Interviewer: The target is Ferredoxin-4 from Rhodobacter capsulatus: MDKATLTFTDVSITVNVPTGTRIIEMSEKVGSGITYGCREGECGTCMTHILEGSENLSEPTALEMRVLEENLGGKDDRLACQCRVLGGAVKVRPA

The starting minibinder is: SNNIRRKIIITIILIIITQRLIRRTRAMIRETNRIIRKRPSKKSERKLKKLKKITHILFKIKRKLIKRLKRLLKQ

Computed backbone of the complex, before any changes:
């Protein structure tokens, strides 16, 4: 059973999560400012800046990439409601 | 043209202001979550729901402003 570490720097909390966990699932649990409005990756409200460990994340879909672009997201920005942690260590903050 | 450039500048300023409002609302969400964690109440849960809705609205406004900016830049 593989685990990963996920750090929310806006609240200074690190959690160990099963691989495949979506960032938004833990954001709500730890009380981070990363939130969502639509839950389907369409609105960009959950836009999240990846400070460390972007190589440990699931690949963005074409929809996610389009939503990020529409909200002026950079290459290190992901949608927390669509993005899964696959291993290693990941650090994030609200974008 | 000079008019188009002025519209571009105004739109950029509005995007910056909207992003600052988003950051402020996210800080209020974090504080409200901290309060709920120590002492849950219906009042603080309602505040959290309102703040999340406000954040969503601000992102919608930001997206509309970004679309306007992209359109202006094509002209």
């Amino acid at each position: 059973m593989d685990k990963a570490t996920l750090t929310f720097t806006d609240v200074s909390i690190t959690v160990n999560v099963p691989t495949g966990t979506r960032i938004i699932e833990m954001s709500e649990k730890v009380g981070s400012g990363i939130t969502y409005g639509c839950r389907e990756g369409e609105c960009g409200t959950c836009m999240t800046h990846i400070l460390e460990g972007s190589e440990n994340l699931s690949e963005p879909t074409a929809l996610e990439m389009r939503v990020l672009e529409e909200n002026l997201g950079g290459k290190d920005d992901r949608l927390a409601c669509q993005c899964r942690v696959l291993g290693g260590a990941v650090k994030v903050r609200p974008a | 043209s000079n008019n188009i450039r002025r519209k571009i500048i105004i739109t950029i300023i509005l995007i910056i202001i909207t992003q600052r409002l988003i950051r402020r609302t996210r800080a209020m969400i974090r504080e409200t979550n901290r309060i709920i964690r120590k002492r849950p109440s219906k009042k603080s849960e309602r505040k959290l729901k309102k703040l999340k809705k406000i954040t969503h609205i601000l992102f919608k406004i930001k997206r509309k402003l970004i679309k306007r900016l992209k359109r202006l830049l094509k002209q």

Every structure and binding outcome here is computed, with nothing measured in a laboratory.

True or false: the mutation I66E would cost the binder some binding.

Designer: True, the predicted loss is large. I66, on the binder's second helix, rests against the target's N71 and L72. With glutamate there, the binder has no reliable placement. A likely reason is that a charged group, which prefers water, makes a poor neighbor for the nonpolar leucine. The starting design remains the baseline.

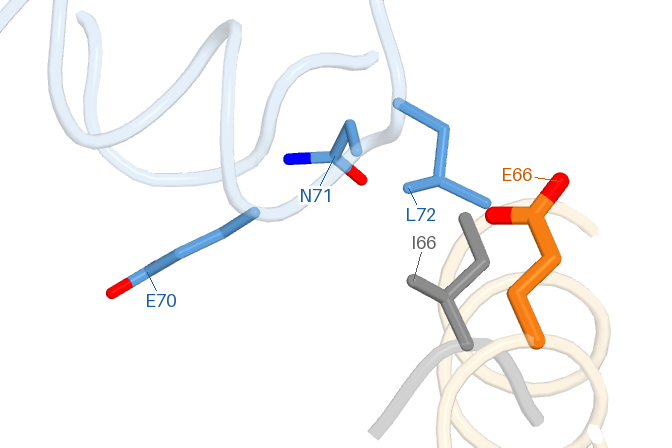
I66E beside target E70, N71 and L72, with the old side chain gray, the new one orange and target residues blue. The close-ups each come from a single predicted structure, whose polar contacts are dashed; some don't hold up in repeat predictions, and the text doesn't count them.

Interviewer: Compared with the baseline, do R30Y, H56Q and R63I together improve binding?

Designer: No, predicted binding declines sharply. In the baseline, binder R30 lies against target D10 and V11, H56 meets target G37 and C43, and R63 grazes target E42, E70 and N71. The variant's pose is uncertain. Removing two positive charges near acidic residues may hurt, but no single mutation can be blamed.

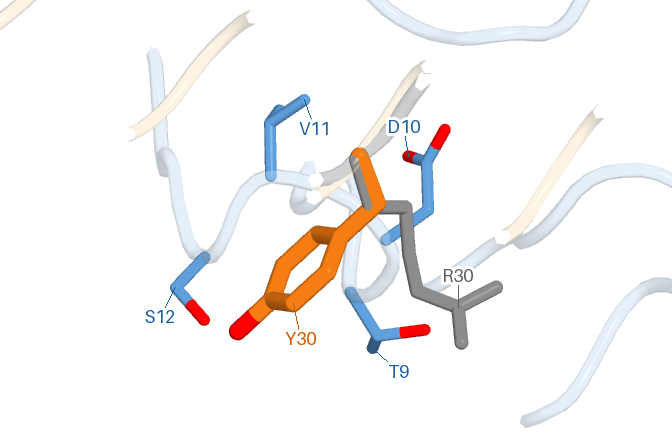
R30Y near target D10 and V11, with the old binder laid onto the new pose.

Interviewer: Does a variant with R26Q, E45K and K47R bind more tightly or more loosely?

Designer: Neither; it is expected to bind about as well. On the first helix, Q26 keeps arginine's packing against target G33 and P94 but loses its hydrogen bond to the A95 backbone. Binder R30 gains one to the backbone of target D10, perhaps compensating. Binder positions 45 and 47 make no lasting contact before or after.

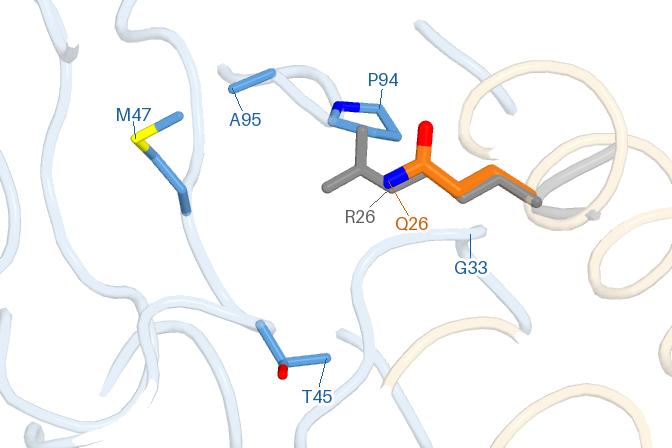
R26Q with target G33, P94 and A95.

Interviewer: So if I introduce R26Q alone, does binding go down?

Designer: No, it holds steady in the prediction. Q26 still touches target G33 but leaves P94 and A95. Binder R30 gains contacts with target D10 and S32, while binder R37, K52 and K70 each lose an interaction, and R23 approaches the target's similarly charged R93. Arginine seems dispensable at 26, but the baseline stays.

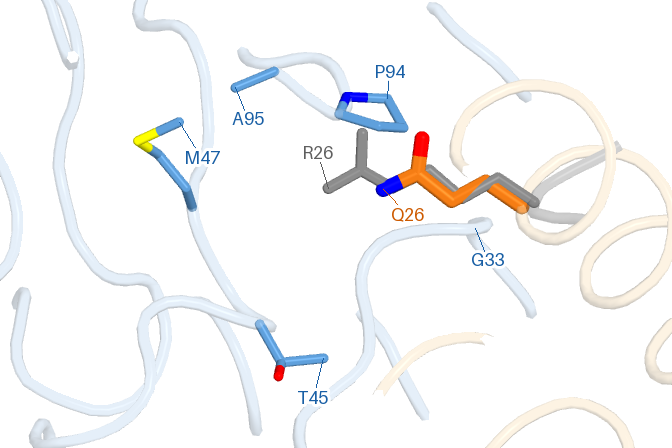
R26Q alone, near target G33, P94 and A95.

Interviewer: True or false: R26N, I29L and R37S would cost some binding.

Designer: True, much of the predicted binding is lost. These first-helix positions originally cover a broad patch: R26 reaches target G33, P94 and A95, I29 meets target T35, and R37 hydrogen-bonds to the target backbone at K29 and V30. No convincing pose emerges, so which disruption matters is unclear.

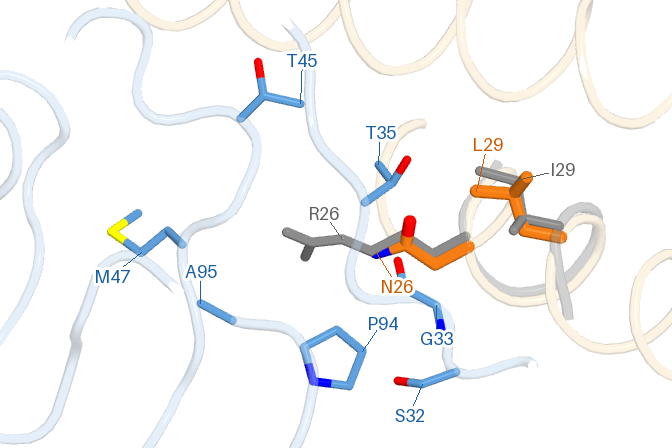
R26N and I29L with target G33, T35, P94 and A95.

Interviewer: Is binding improved over the baseline with H56Y, F59H and K70H?

Designer: No, it is predicted to decline. Binder H56 and F59 originally cover the target's loop residues G37, C43, G44 and T45, while K70 bonds to the backbone of target E69. The new arrangement is uncertain. A bulkier ring at 56 or a more polar one at 59 might fit that loop poorly.

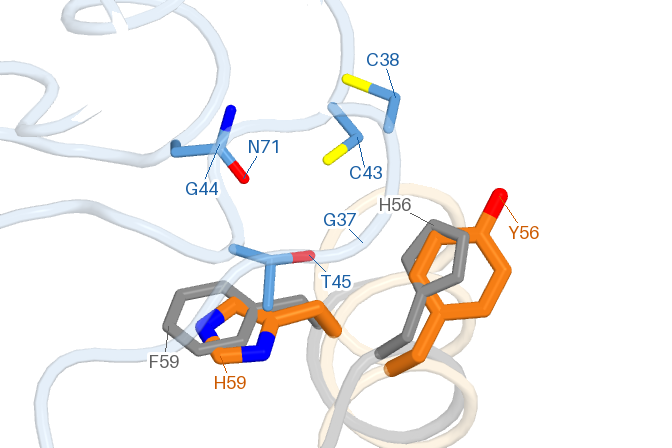
H56Y and F59H with target G37, C43, G44 and T45.

Interviewer: Does H56M make binding tighter or looser?

Designer: Neither; computed binding is about the same. Methionine keeps the contact with target G37 and gives up C43, which binder R63 picks up. Binder R26 gains a backbone bond to target T45, and K70 loses its bond to target E69. The histidine ring appears replaceable, although the baseline keeps it.

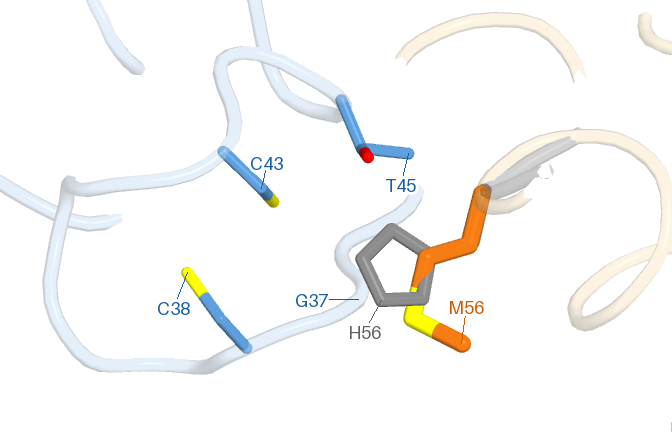
H56M with target G37, C38, C43 and T45.

Interviewer: So if I introduce just R37S, does binding drop?

Designer: No, modelled binding holds steady. The short serine gives up arginine's backbone bonds to target K29 and V30, while binder R63 gains packing against target C43. Those bonds appear optional, and R37S alone cannot account for the earlier loss alongside R26N and I29L. It is not carried forward.

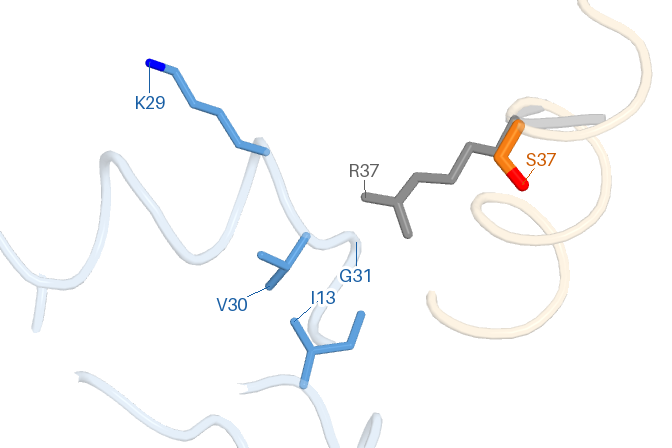
R37S with target K29, V30 and G31.

Interviewer: True or false: combining R26Q, K47R and T55V would weaken binding.

Designer: False; predicted binding is retained, and the baseline stands. Q26 holds on to target G33 only, binder position 47 stays out of steady contact, and V55 brushes target T35 and T45 as threonine does. Binder K70 loses its bond to target E69, and R63 comes near the target's positively charged R66.

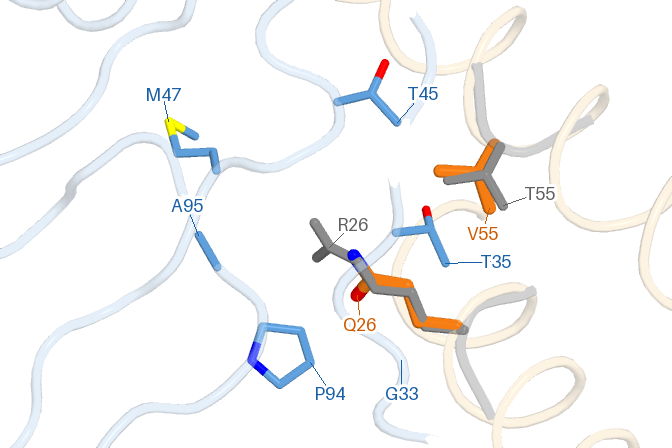
R26Q and T55V with target G33, T35, T45 and P94.

Interviewer: Against the baseline, does T55V by itself improve binding?

Designer: Yes, predicted binding improves, and this becomes the baseline. Both side chains at this second-helix position only graze target T35 and T45, so the contacts don't explain the gain. Valine replaces a hydroxyl with a methyl, which may suit the helix or a partly covered site. The benefit evidently depends on context, since it is absent alongside R26Q and K47R.

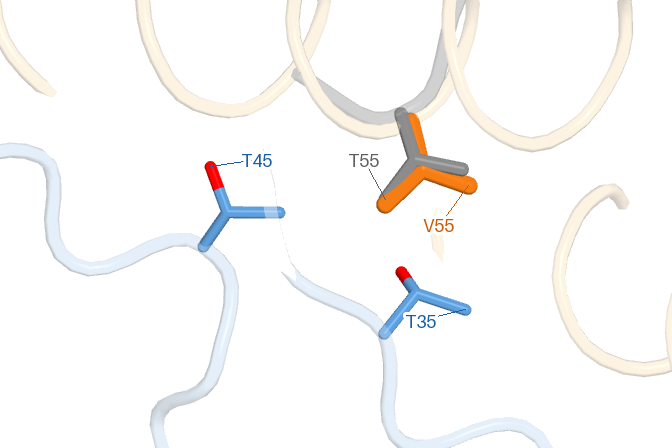
T55V with target T35 and T45.

Interviewer: With R30L, H56N and R63K added, is binding tighter or looser?

Designer: Far looser, by prediction, with no dependable pose. In this baseline, binder R30 forms a salt bridge with target D10, and H56 sits against target G37 and C43. Binder R63 pairs with target E70 and bonds to the E42 backbone. Lysine keeps the charge but lacks arginine's broad hydrogen-bonding head, which could matter, though the other mutations may contribute too.

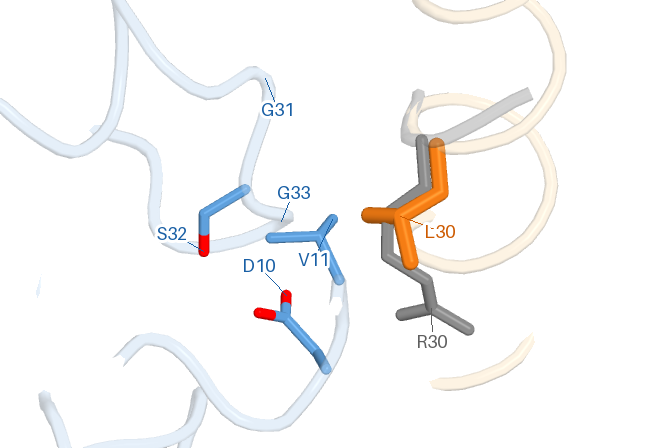
R30L with target D10, V11 and S32.

Interviewer: So if I introduce R37Q, V55A and F59M, does binding go down?

Designer: Yes, the computed drop is large. Q37 loses the backbone bond to target K29 and only skims that region. A55 remains in light contact, and M59 keeps target G44 and T45 while adding N71. Binder R26, N33 and K52 also switch partners, with K52 leaving target T35 for a salt bridge with E28. This suggests a shifted, less favorable fit despite the new contacts.

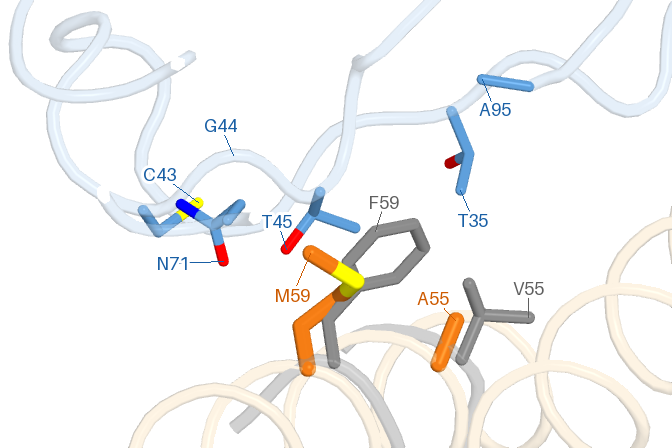
F59M and V55A with target T35, G44, T45 and N71.

Interviewer: True or false: R26W, K62L and I66F would cost binding.

Designer: True, and the expected loss is severe. Baseline R26 bonds to the backbone of target A95, K62 lightly touches target M47 and N71, and I66 fits against target N71 and L72. The variant cannot be placed with confidence. Large aromatic rings may crowd these sites, but their effects are not separated from that of K62L.

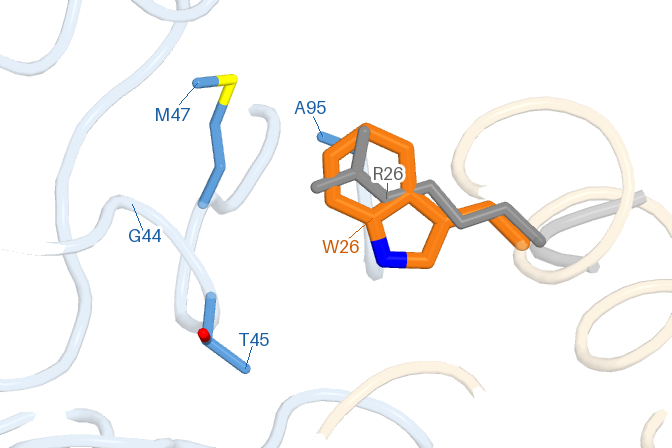
R26W near target T45, M47 and A95, with the old binder laid onto the new pose.

Interviewer: Does the variant with I17R, K62R and K74R improve on the baseline?

Designer: Yes, modelled binding improves, and all three mutations are carried forward. Where lysine only skims target M47 and N71, R62 hydrogen-bonds to the N71 backbone, plausibly thanks to its longer reach. Binder positions 17 and 74 have no steady target contact either way. The bond is an attractive explanation, but K62R is not isolated here.

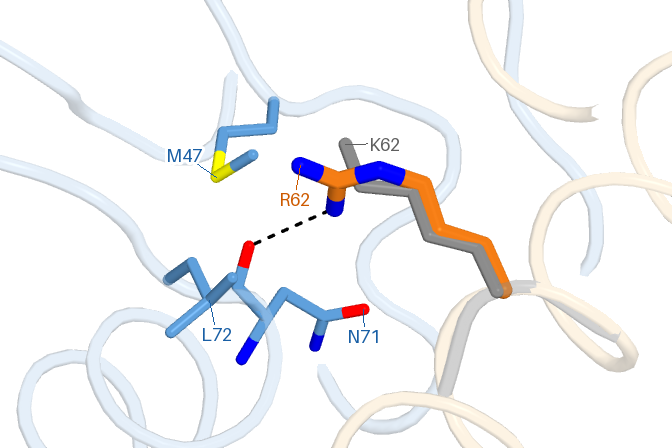
K62R with target M47, N71 and L72.

Interviewer: Do R20M, R26Q and R30V make it bind more tightly or more loosely?

Designer: Slightly more tightly in the prediction, so this becomes the baseline. V30 keeps target V11 and trades D10 for S32, a compact nonpolar side chain plausibly suiting the target's valine. Q26 retains target G33 and P94 without the A95 bond, and binder position 20 stays out of steady contact. The small gain belongs to the set.

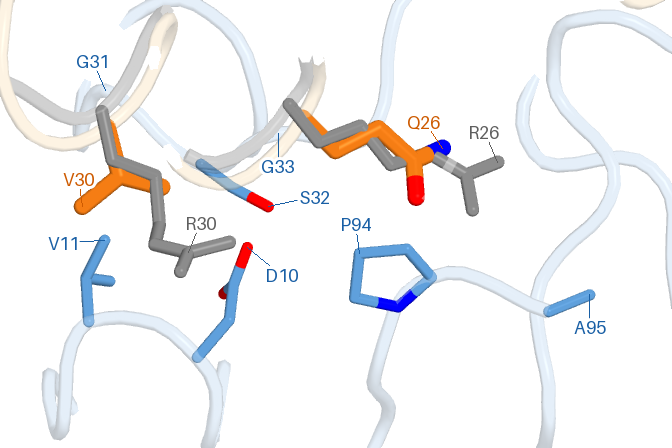
R30V and R26Q with target V11, S32, G33 and P94.

Interviewer: So if I introduce Q26L, F59L and K70M, does binding fall?

Designer: Yes, predicted binding falls steeply. In the baseline, Q26 lies against target G33 and P94, F59 covers target G44 and T45, and K70 just reaches target E69 and E70. The variant has no trustworthy pose. Losing polar groups or reshaping the loop contact could be responsible.

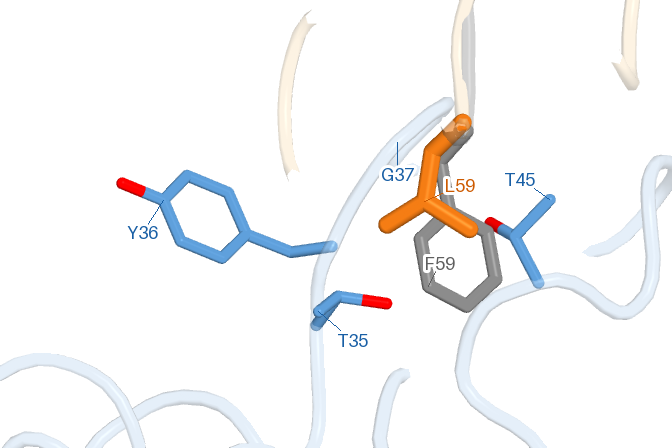
F59L near target T35, Y36, G37 and T45, with the old binder laid onto the new pose.

Interviewer: True or false: Q26H, V55A and F59V would reduce binding.

Designer: False; binding is expected to be retained, and the baseline is unchanged. H26 keeps target G33 and P94, A55 still brushes target T35 and T45, and V59 holds target T45 but loses G44. Binder K52 leaves target T35, and R62 exchanges its backbone bond for another bond to target N71. New packing by binder I29 and R63 may compensate. Position 59 evidently need not be aromatic in this combination.

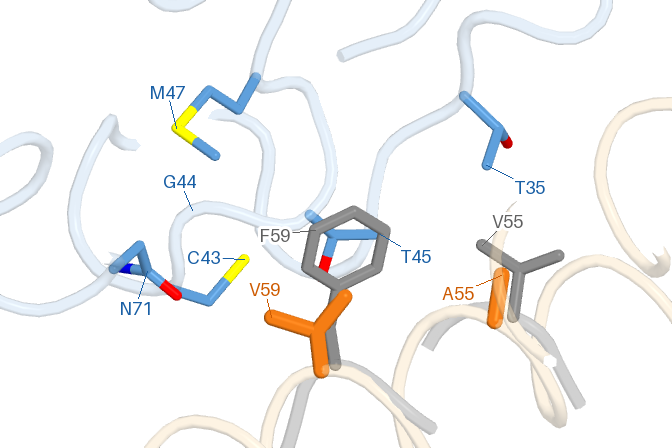
F59V and V55A with target T35, G44, T45 and N71.

Interviewer: Which design comes out best overall?

Designer: The one carrying I17R, R20M, R26Q, R30V, T55V, K62R and K74R. It is predicted to bind far better than the start, with a confidently modelled interface.

Its sequence is: SNNIRRKIIITIILIIRTQMLIRRTQAMIVETNRIIRKRPSKKSERKLKKLKKIVHILFKIRRKLIKRLKRLLRQ

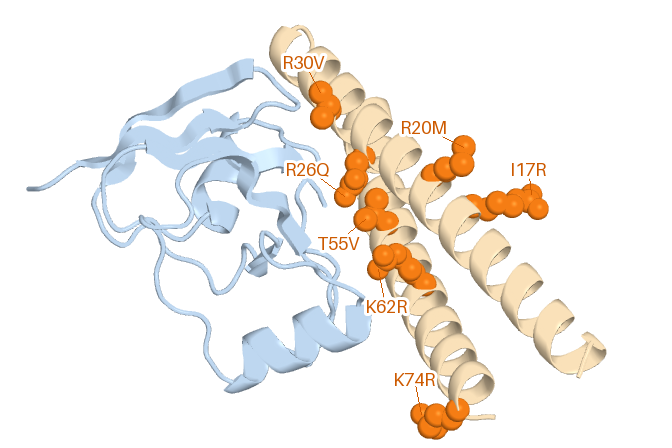
The final complex, with the target pale blue, the binder pale orange and side chains that differ from the start as orange spheres.

Interviewer: What does this target want from a binder?

Designer: The predictions favor two helices that pack against its loops and hydrogen-bond to its backbone. On the first helix, that means a polar residue at 26 against target G33 and P94, and valine or arginine at 30 beside target V11. Binder Q19, N33 and R37 bond to the target backbone at A95, G31 and V30, though R37 appears expendable.

On the second helix, they favor valine at 55, histidine or methionine at 56 against target G37, phenylalanine at 59 over target G44 and T45, and isoleucine at 66 against target N71 and L72. Smaller residues at 55 and 59 pass in one combination. Binder K52 meets target T35, while arginines at 62 and 63 reach the target backbone at N71 and E42, with R63 also pairing with target E70.

The clearest thing to avoid is glutamate at binder position 66. The predictions also disfavor replacing binder R30, H56 and R63 together, or placing bulky aromatics at 26 and 66, although those warnings rest on combined mutations.